The target is a nucleotidyltransferase-like protein from Betaproteobacteria.

Target sequence: MSIADFMFTPREQRVLSLVLSAPERTFNLAELMSRSGAGSGAGQHTVRRLWEAGVLRESRLGNQRLFQANTEFPLYPELRSICAKSFGLAGMLREALAPLTEEIDEAFVFGAVARGTDTAGSVIDLMVVGRVSLDDLLDHLAPLDAQLGRSVHANLHHPAEWAVLSRDDTVVRAILDSPTIRIVPDDTPRLAG

Starting minibinder sequence: IAEEAKAYARRQFARRFNSIKDPEDQKKFARDRGYDFFSFLAMFMSEKEAEETIDAIAKEFLQ

In silico complex, binder last:
């Protein structure tokens, strides 16, 4: 669910966010169907549509059909840009925070983006819990404003402060009881290997 | 919840304001009211209340 809903189904967005974030990586059909979040028939249809259109390309490893982003697809640069600015923003955030993960206990998106009610003008509300300095955090997030075309609003808390707030604070409890998208640790379903 | 959200926003605004080393950039941050804080507050109160709150916070830090 994103500002790209008018162009792609949610299932397509979930598959595209995975393959476009790692264009060199291959995935078997089961991995992509699982990512789509659909039953086997709808998930297979989603993958087939993208493959038949040329968005995905197929390769073989023994008897196994493998799929990956087709970087030679004529609209590949445009698809990658659309993804990064919309349904791929979680991956963009994970990439930006990756150098800091030793100093971050958890990070998650909340607010309109996490609820799927955002518009193009909506900020991206990000909570960060960790020992990372505010300067380091903002330095790593700064490039994203231009890349996403949307502002990232980071809220930083030290773990000791967060332990109290997450238990007792009315605002933090309301946020935690609302929809969120986990960024750190990355809980994106991982397939074996 | 609205009053708690104002307190939360003020604390985060203050942390960001105080992290800015260049006094002119600091003032720019406060004059712009950090659009992000309006969006956060609007989760918990009316847009009118959110705007008034950010105006008050920014005024406090520009003094």
């Amino acid at each position: 669910m994103s500002i790209a809903d008018f162009m792609f189904t949610p299932r397509e967005q979930r598959v595209l966010s995975l393959v476009l974030s790692a264009p060199e990586r291959t995935f078997n059909l089961a991995e992509l169907m699982s990512r789509s979040g659909a039953g086997s028939g709808a998930g297979q249809h989603t993958v087939r549509r993208l493959w038949e259109a040329g968005v995905l390309r197929e390769s073989r490893l023994g008897n196994q059909r493998l799929f990956q982003a087709n970087t030679e697809f004529p609209l590949y640069p445009e698809l990658r840009s659309i993804c990064a600015k919309s349904f791929g923003l979680a991956g963009m955030l994970r990439e930006a925070l990756a150098p800091l993960t030793e100093e971050i206990d958890e990070a998650f998106v909340f607010g309109a983006v996490a609820r799927g009610t955002d518009t193009a003008g909506s900020v991206i509300d990000l909570m960060v819990v960790g020992r990372v300095s505010l300067d380091d955090l903002l330095d790593h997030l700064a490039p994203l404003d231009a890349q996403l075309g949307r502002s990232v609003h980071a809220n930083l808390h030290h773990p000791a402060e967060w332990a109290v707030l997450s238990r007792d604070d009315t605002v933090v409890r309301a946020i935690l009881d609302s929809p969120t998208i986990r960024i750190v640790p990355d809980d994106t379903p991982r397939l074996a290997g | 919840i609205a009053e708690e959200a104002k307190a939360y926003a003020r604390r985060q605004f203050a942390r960001r304001f105080n992290s800015i080393k260049d006094p002119e950039d600091q003032k720019k941050f406060a004059r712009d009211r950090g659009y992000d804080f309006f969006s956060f507050l609007a989760m918990f109160m009316s847009e009118k209340e959110a705007e008034e709150t950010i105006d008050a916070i920014a005024k406090e830090f520009l003094q």

All structures here are predicted, and every effect on binding is computed from them rather than measured.

The first round makes the mutation F44→L in the binder's second helix, and the variant is predicted to be far less able to bind. F44 rests against the target's V171, whereas with leucine the binder finds no reliable placement. Leucine is also hydrophobic, so the site probably needs the reach or flat face of a ring.

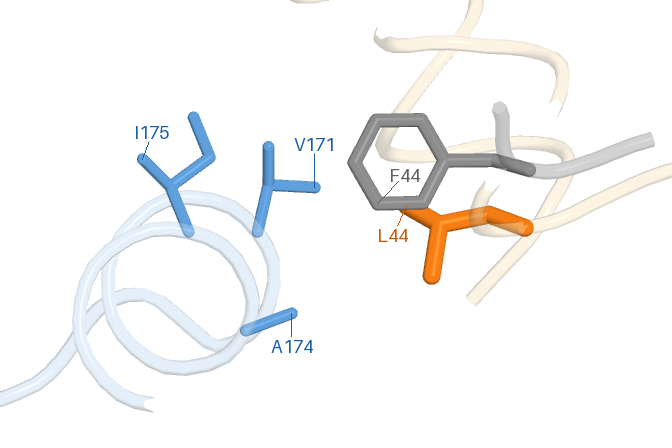
F44→L beside target V171, A174 and I175, with the old side chain gray, the new one orange and target residues blue. Throughout, dashed lines are the polar contacts of just the one model drawn; the description keeps to bonds found in a majority of the models.

With K21→F, in a binder loop, modelled binding is weaker. Neither side chain touches the target consistently. Elsewhere, binder Y8 picks up target V171 and binder S39 hydrogen-bonds to target D125, but these gains leave the decline unexplained.

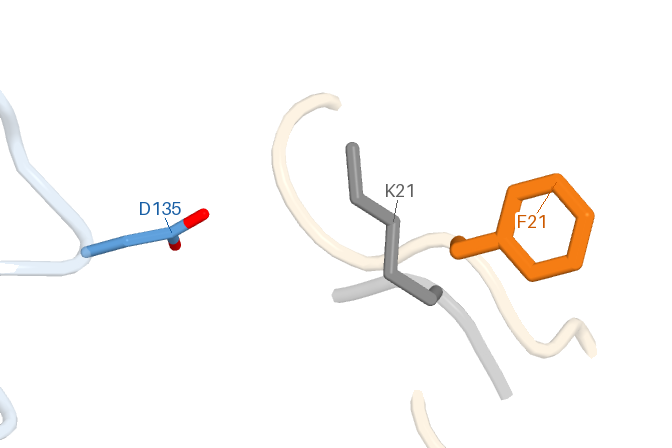
K21→F near target D135.

Pairing R16→Y with S19→K in the first helix seems to hurt predicted binding badly. R16 lies against the target's L138, and S19 only grazes L134 and D135. A rigid ring may fit poorly where arginine's flexible chain sits, but the variant has no convincing pose, and either mutation could be responsible.

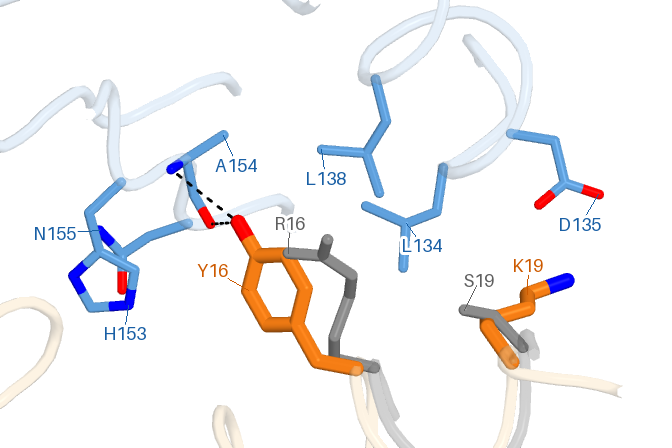
R16→Y and S19→K, with target L134, D135 and L138.

The variant carrying M43→I and F44→Y is expected to bind much more poorly. In the baseline, the best design so far, M43 covers the target's F110 and G111 while F44 meets V171. Adding a branched side chain and a hydroxyl side by side may disturb this patch, though the modelled complex is too uncertain to show how.

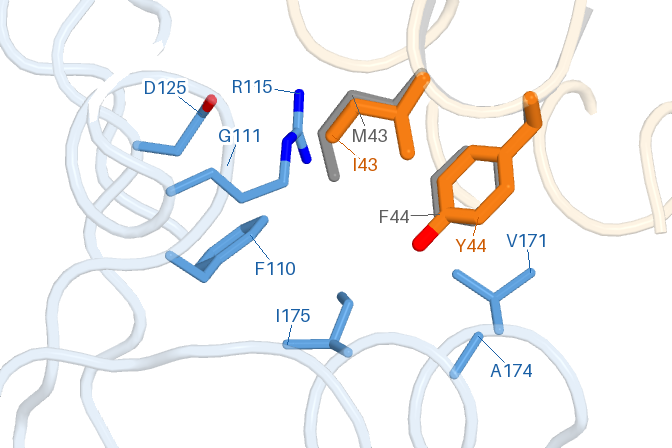
M43→I and F44→Y among target F110, G111 and V171.

With Y8→T and S19→N, the binder appears far weaker in the prediction. Y8, on the first helix, both leans on the target's H157 and hydrogen-bonds to it, and threonine is probably too short to do either. S19 has little contact to lose, which makes position 8 the likelier culprit, but there is no dependable pose to check.

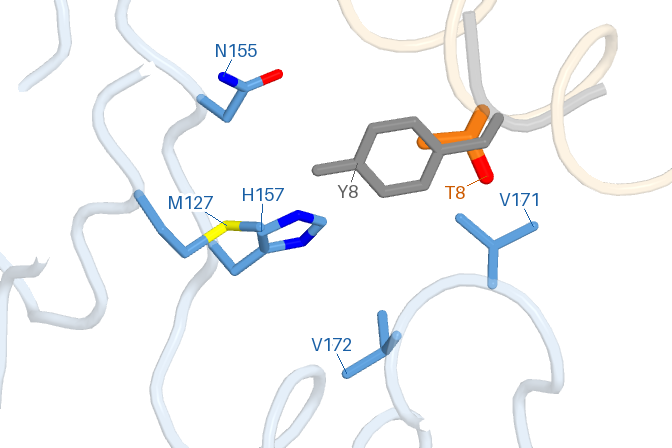
Y8→T near target N155, H157 and V171.

The D36→S and F37→E changes, in the second helix, seem to lower computed affinity. D36 hydrogen-bonds to the target's S151 and, through the backbone, to H153, and both original side chains lie against H153. Their replacements merely brush V123, with E37 also grazing G121. Binder Y35 and M43 lose their contacts too, and gains at Y8, Q12 and F40 evidently fail to make up for letting go of this target strand.

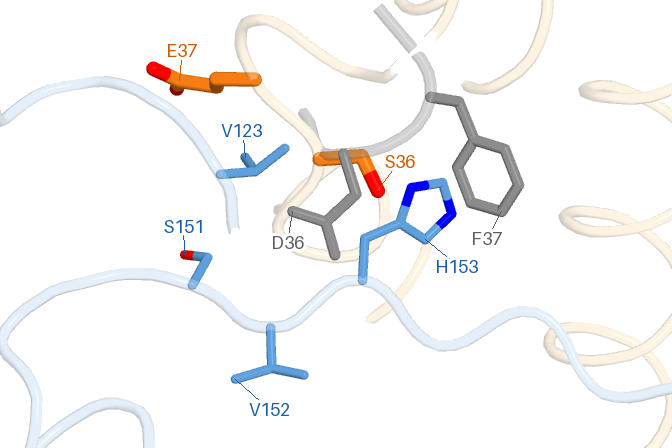
D36→S and F37→E, with target V123, S151 and H153.

On its own, F44→Y is predicted to leave the binder less able to bind. The ring trades the target's V171 for A174, while binder K21 gains a salt bridge to target D135. A hydroxyl probably suits this nonpolar spot poorly. The pose survives, however, which suggests that M43→I contributed to the larger loss when the two were combined.

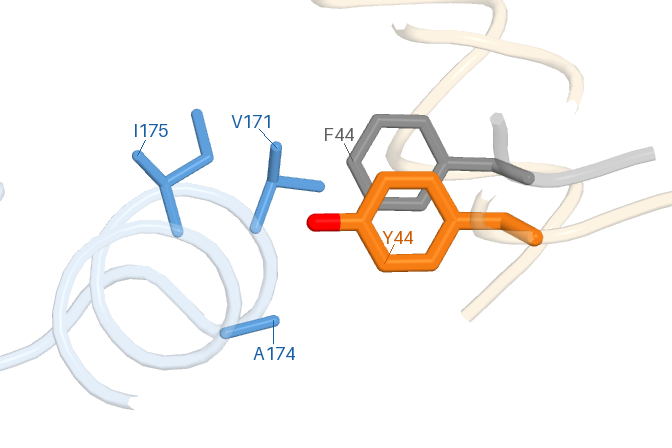
F44→Y against target V171, A174 and I175.

With Y8→F and Y35→A, the binder is modelled as holding the target less tightly. Phenylalanine lacks the hydroxyl available for bonding to target H157, and alanine removes the ring with which Y35 meets target V123. The binder's position becomes uncertain, and this round cannot separate the two effects.

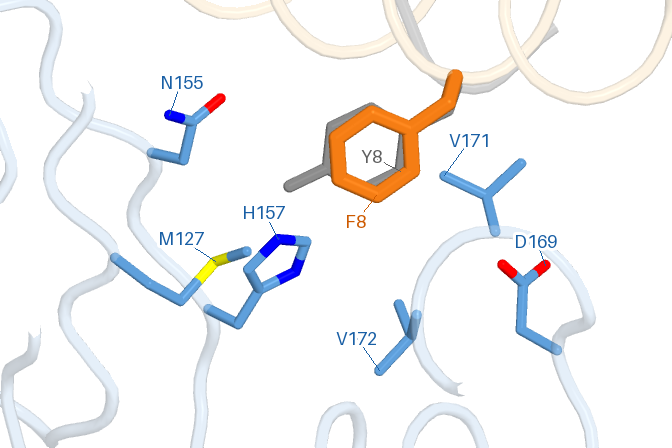
Y8→F near target M127, H157 and V171.

Combining R16→K with F40→W seems to cost predicted affinity. Lysine keeps the contact with target L138, and tryptophan keeps F110 while extending to D125. Binder Y8, F37 and S39 gain interactions, but I1 loses target V171, Y35 loses V123 and M43 loses G111. The bulkier ring may be nudging the binder out of place, although it is not tested alone.

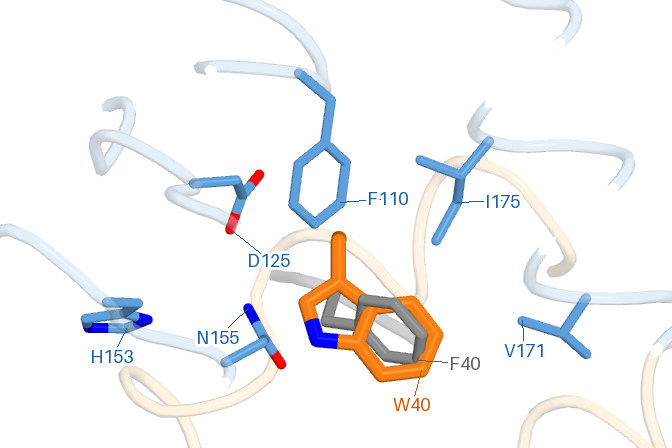
F40→W among target F110, D125 and H153.

The variant with I1→W and E4→N, at the binder's N-terminus, is computed to be a poorer binder. I1 sits on the target's T170 and V171, which tryptophan only skims, while N4 turns E4's contact with T170 into a hydrogen bond. Binder Q12, S39 and F44 gain contacts, and Y35 slips off target V123. Looser packing at position 1 may outweigh what is gained.

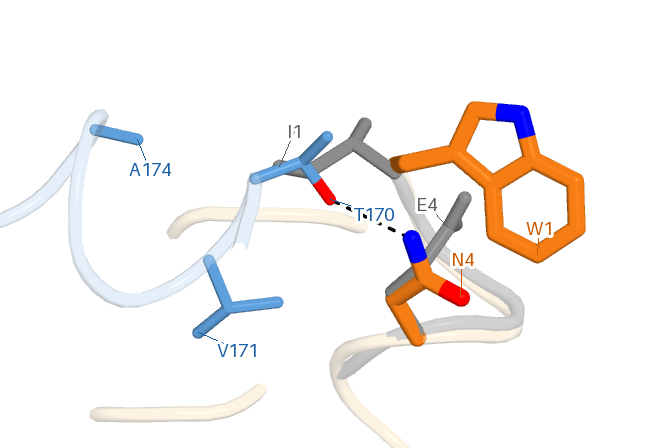
I1→W and E4→N beside target T170 and V171.

With Y8→F alone, predicted binding falls sharply, and the binder has no well-defined place on the target. Only a hydroxyl has been removed, so the hydrogen bond to target H157 looks like an anchor. Why the version that also carries Y35→A suffers less is unclear.

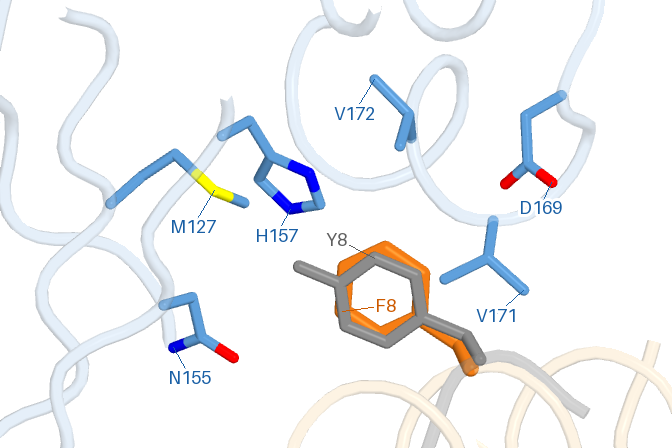
Y8→F, with target N155, H157 and D169.

Making E4→D together with Y8→W seems to damage modelled binding severely, leaving no trustworthy complex. Aspartate shortens the side chain that reaches target T170. Tryptophan can donate a hydrogen bond, but from a different position than tyrosine, so it may miss target H157. That would fit the other substitutions at position 8, though E4→D could contribute.

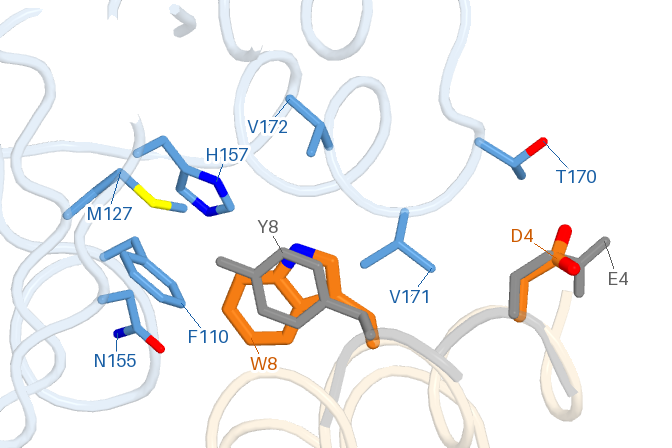
E4→D and Y8→W near target H157 and T170.

The M43→Q variant is predicted to be better able to bind. Methionine's contacts with target F110 and G111 give way to a hydrogen bond from glutamine to D125. Glutamine is similarly long and unbranched, and its amide probably gives that carboxylate a partner worth more than the lost packing. This becomes the baseline.

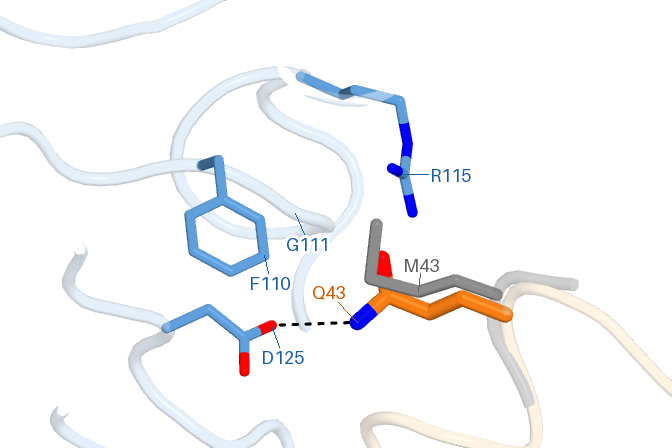
M43→Q among target F110, G111 and D125.

With S39→N and the reversion Q43→M, the binder appears much weaker in the model. N39 touches target V123 just as serine does, while methionine returns to F110 and G111 and gives up the bond to D125. That loss probably explains part of the drop, and the larger side chain at 39 may add to it. Q43 stays.

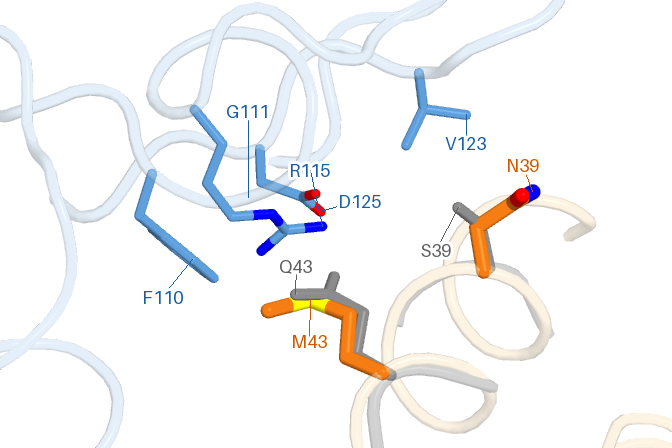
S39→N and Q43→M, with target F110, V123 and D125.

The Q12→M and R16→Q changes seem to do little to predicted binding. In the baseline, Q12 lies against target N155 and hydrogen-bonds to the L156 backbone; methionine instead contacts H157. Q16 still meets target L138, which suggests that this contact needs the side chain's carbon stem more than its charge. Neither mutation is kept.

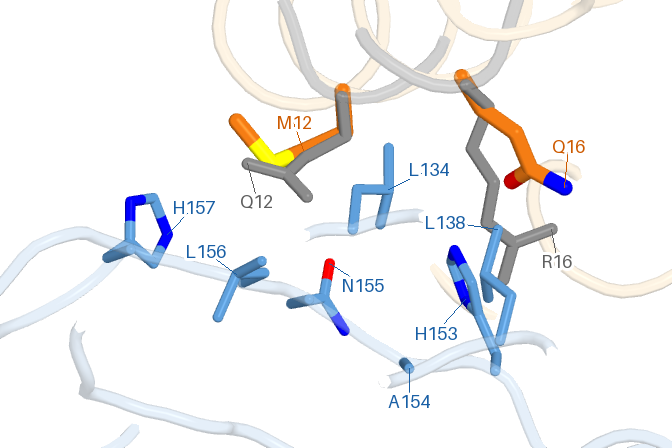
Q12→M and R16→Q, with target L138, N155, L156 and H157.

The P23→D variant is expected to bind about as well as the baseline. This position in the second helix makes no lasting contact with the target as either residue, so the added charge apparently has nothing to act on. Proline remains.

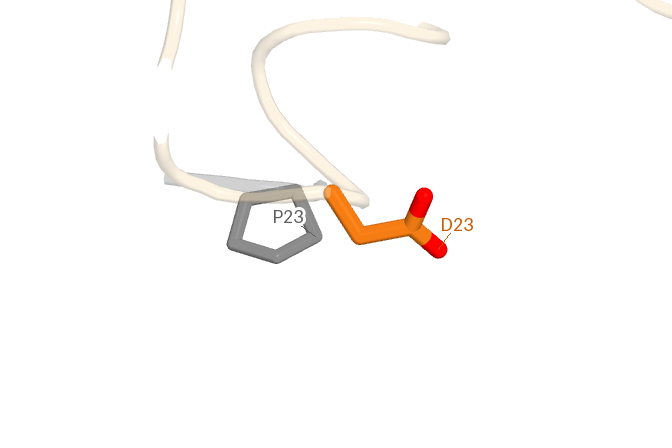
P23→D, with no target residue close enough to draw.

With F40→I, computed binding is much weaker. Isoleucine still touches target F110, and binder Y8, R16 and S39 even gain contacts, although Y35 loses target V123. A smaller, branched side chain probably cannot match the broad packing between two aromatic rings. Taken with the tryptophan variant, this points to phenylalanine as the best fit tried.

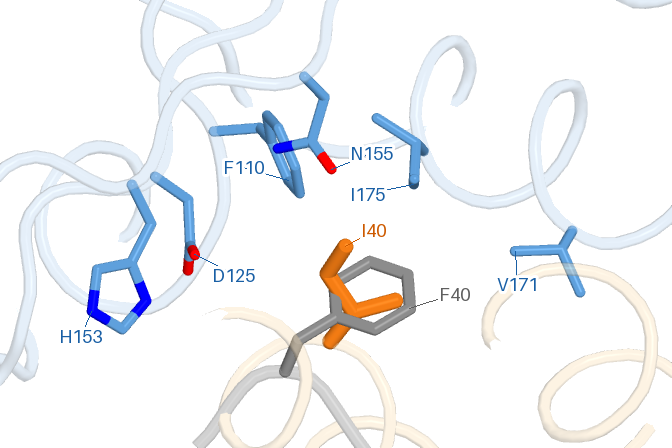
F40→I among target F110, H153 and I175.

Together, I1→M and G34→Y seem to help predicted binding greatly. In the baseline I1 touches only target T170, whereas flexible methionine reaches V171 as well. Y34 has no persistent target contact, but replacing glycine may steady the second helix. Next to it, binder R33 gains a hydrogen bond to target S151, and further off R16 adds target L134. Neither mutation can be credited alone, and both are carried forward.

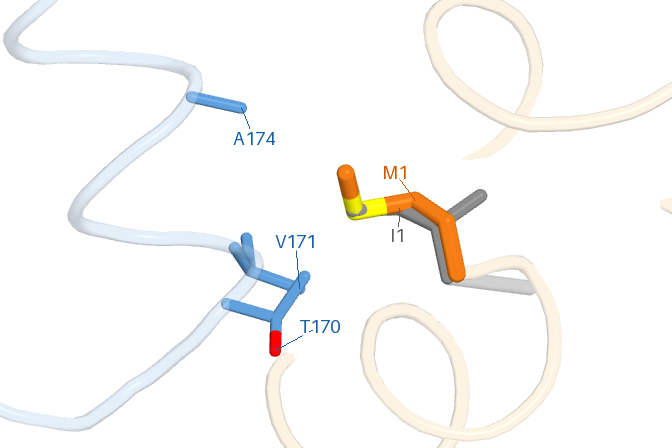
I1→M beside target T170, V171 and A174.

The best design therefore carries I1→M, G34→Y and M43→Q. It is predicted to bind far better than the start, with a confidently modelled interface.

Final sequence: MAEEAKAYARRQFARRFNSIKDPEDQKKFARDRYYDFFSFLAQFMSEKEAEETIDAIAKEFLQ

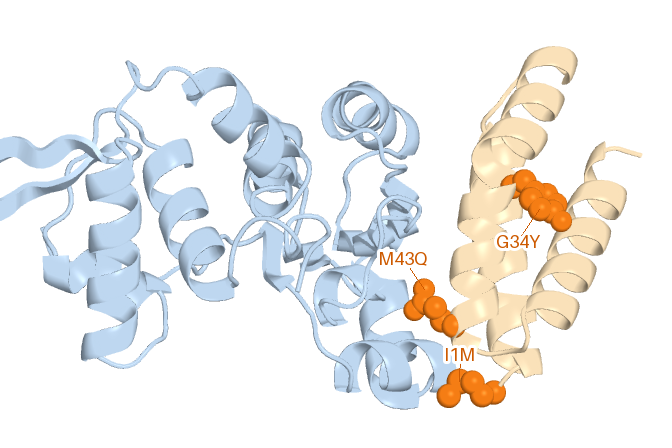
The whole final complex, with the target pale blue, the binder pale orange and the side chains that differ from the start as orange spheres.

For this target, the predictions favor closely fitted aromatic rings combined with well-placed hydrogen bonds. The clearest preferences are tyrosine at binder position 8 for target H157, phenylalanine at 40 for F110 and H153, phenylalanine at 44 for V171 and I175, and glutamine at 43 for D125. Paired mutations also support keeping D36 and F37 against the target's S151 and H153, and a flexible hydrophobic residue at position 1 over T170 and V171, with tyrosine at 34.

A long, flexible side chain at binder position 16 appears to suit target L134 and L138, and Y35 and S39 are best left against target V123. The final model also has salt bridges from binder R15 to target E161 and from R33 to D145, though neither arginine is mutated. The predictions argue against removing the hydroxyl at 8, swapping the rings at 40 or 44 for aliphatic side chains, adding a hydroxyl at 44, or putting phenylalanine in the loop at 21. Tryptophan at 1, 8 or 40 appears only in variants predicted to bind worse.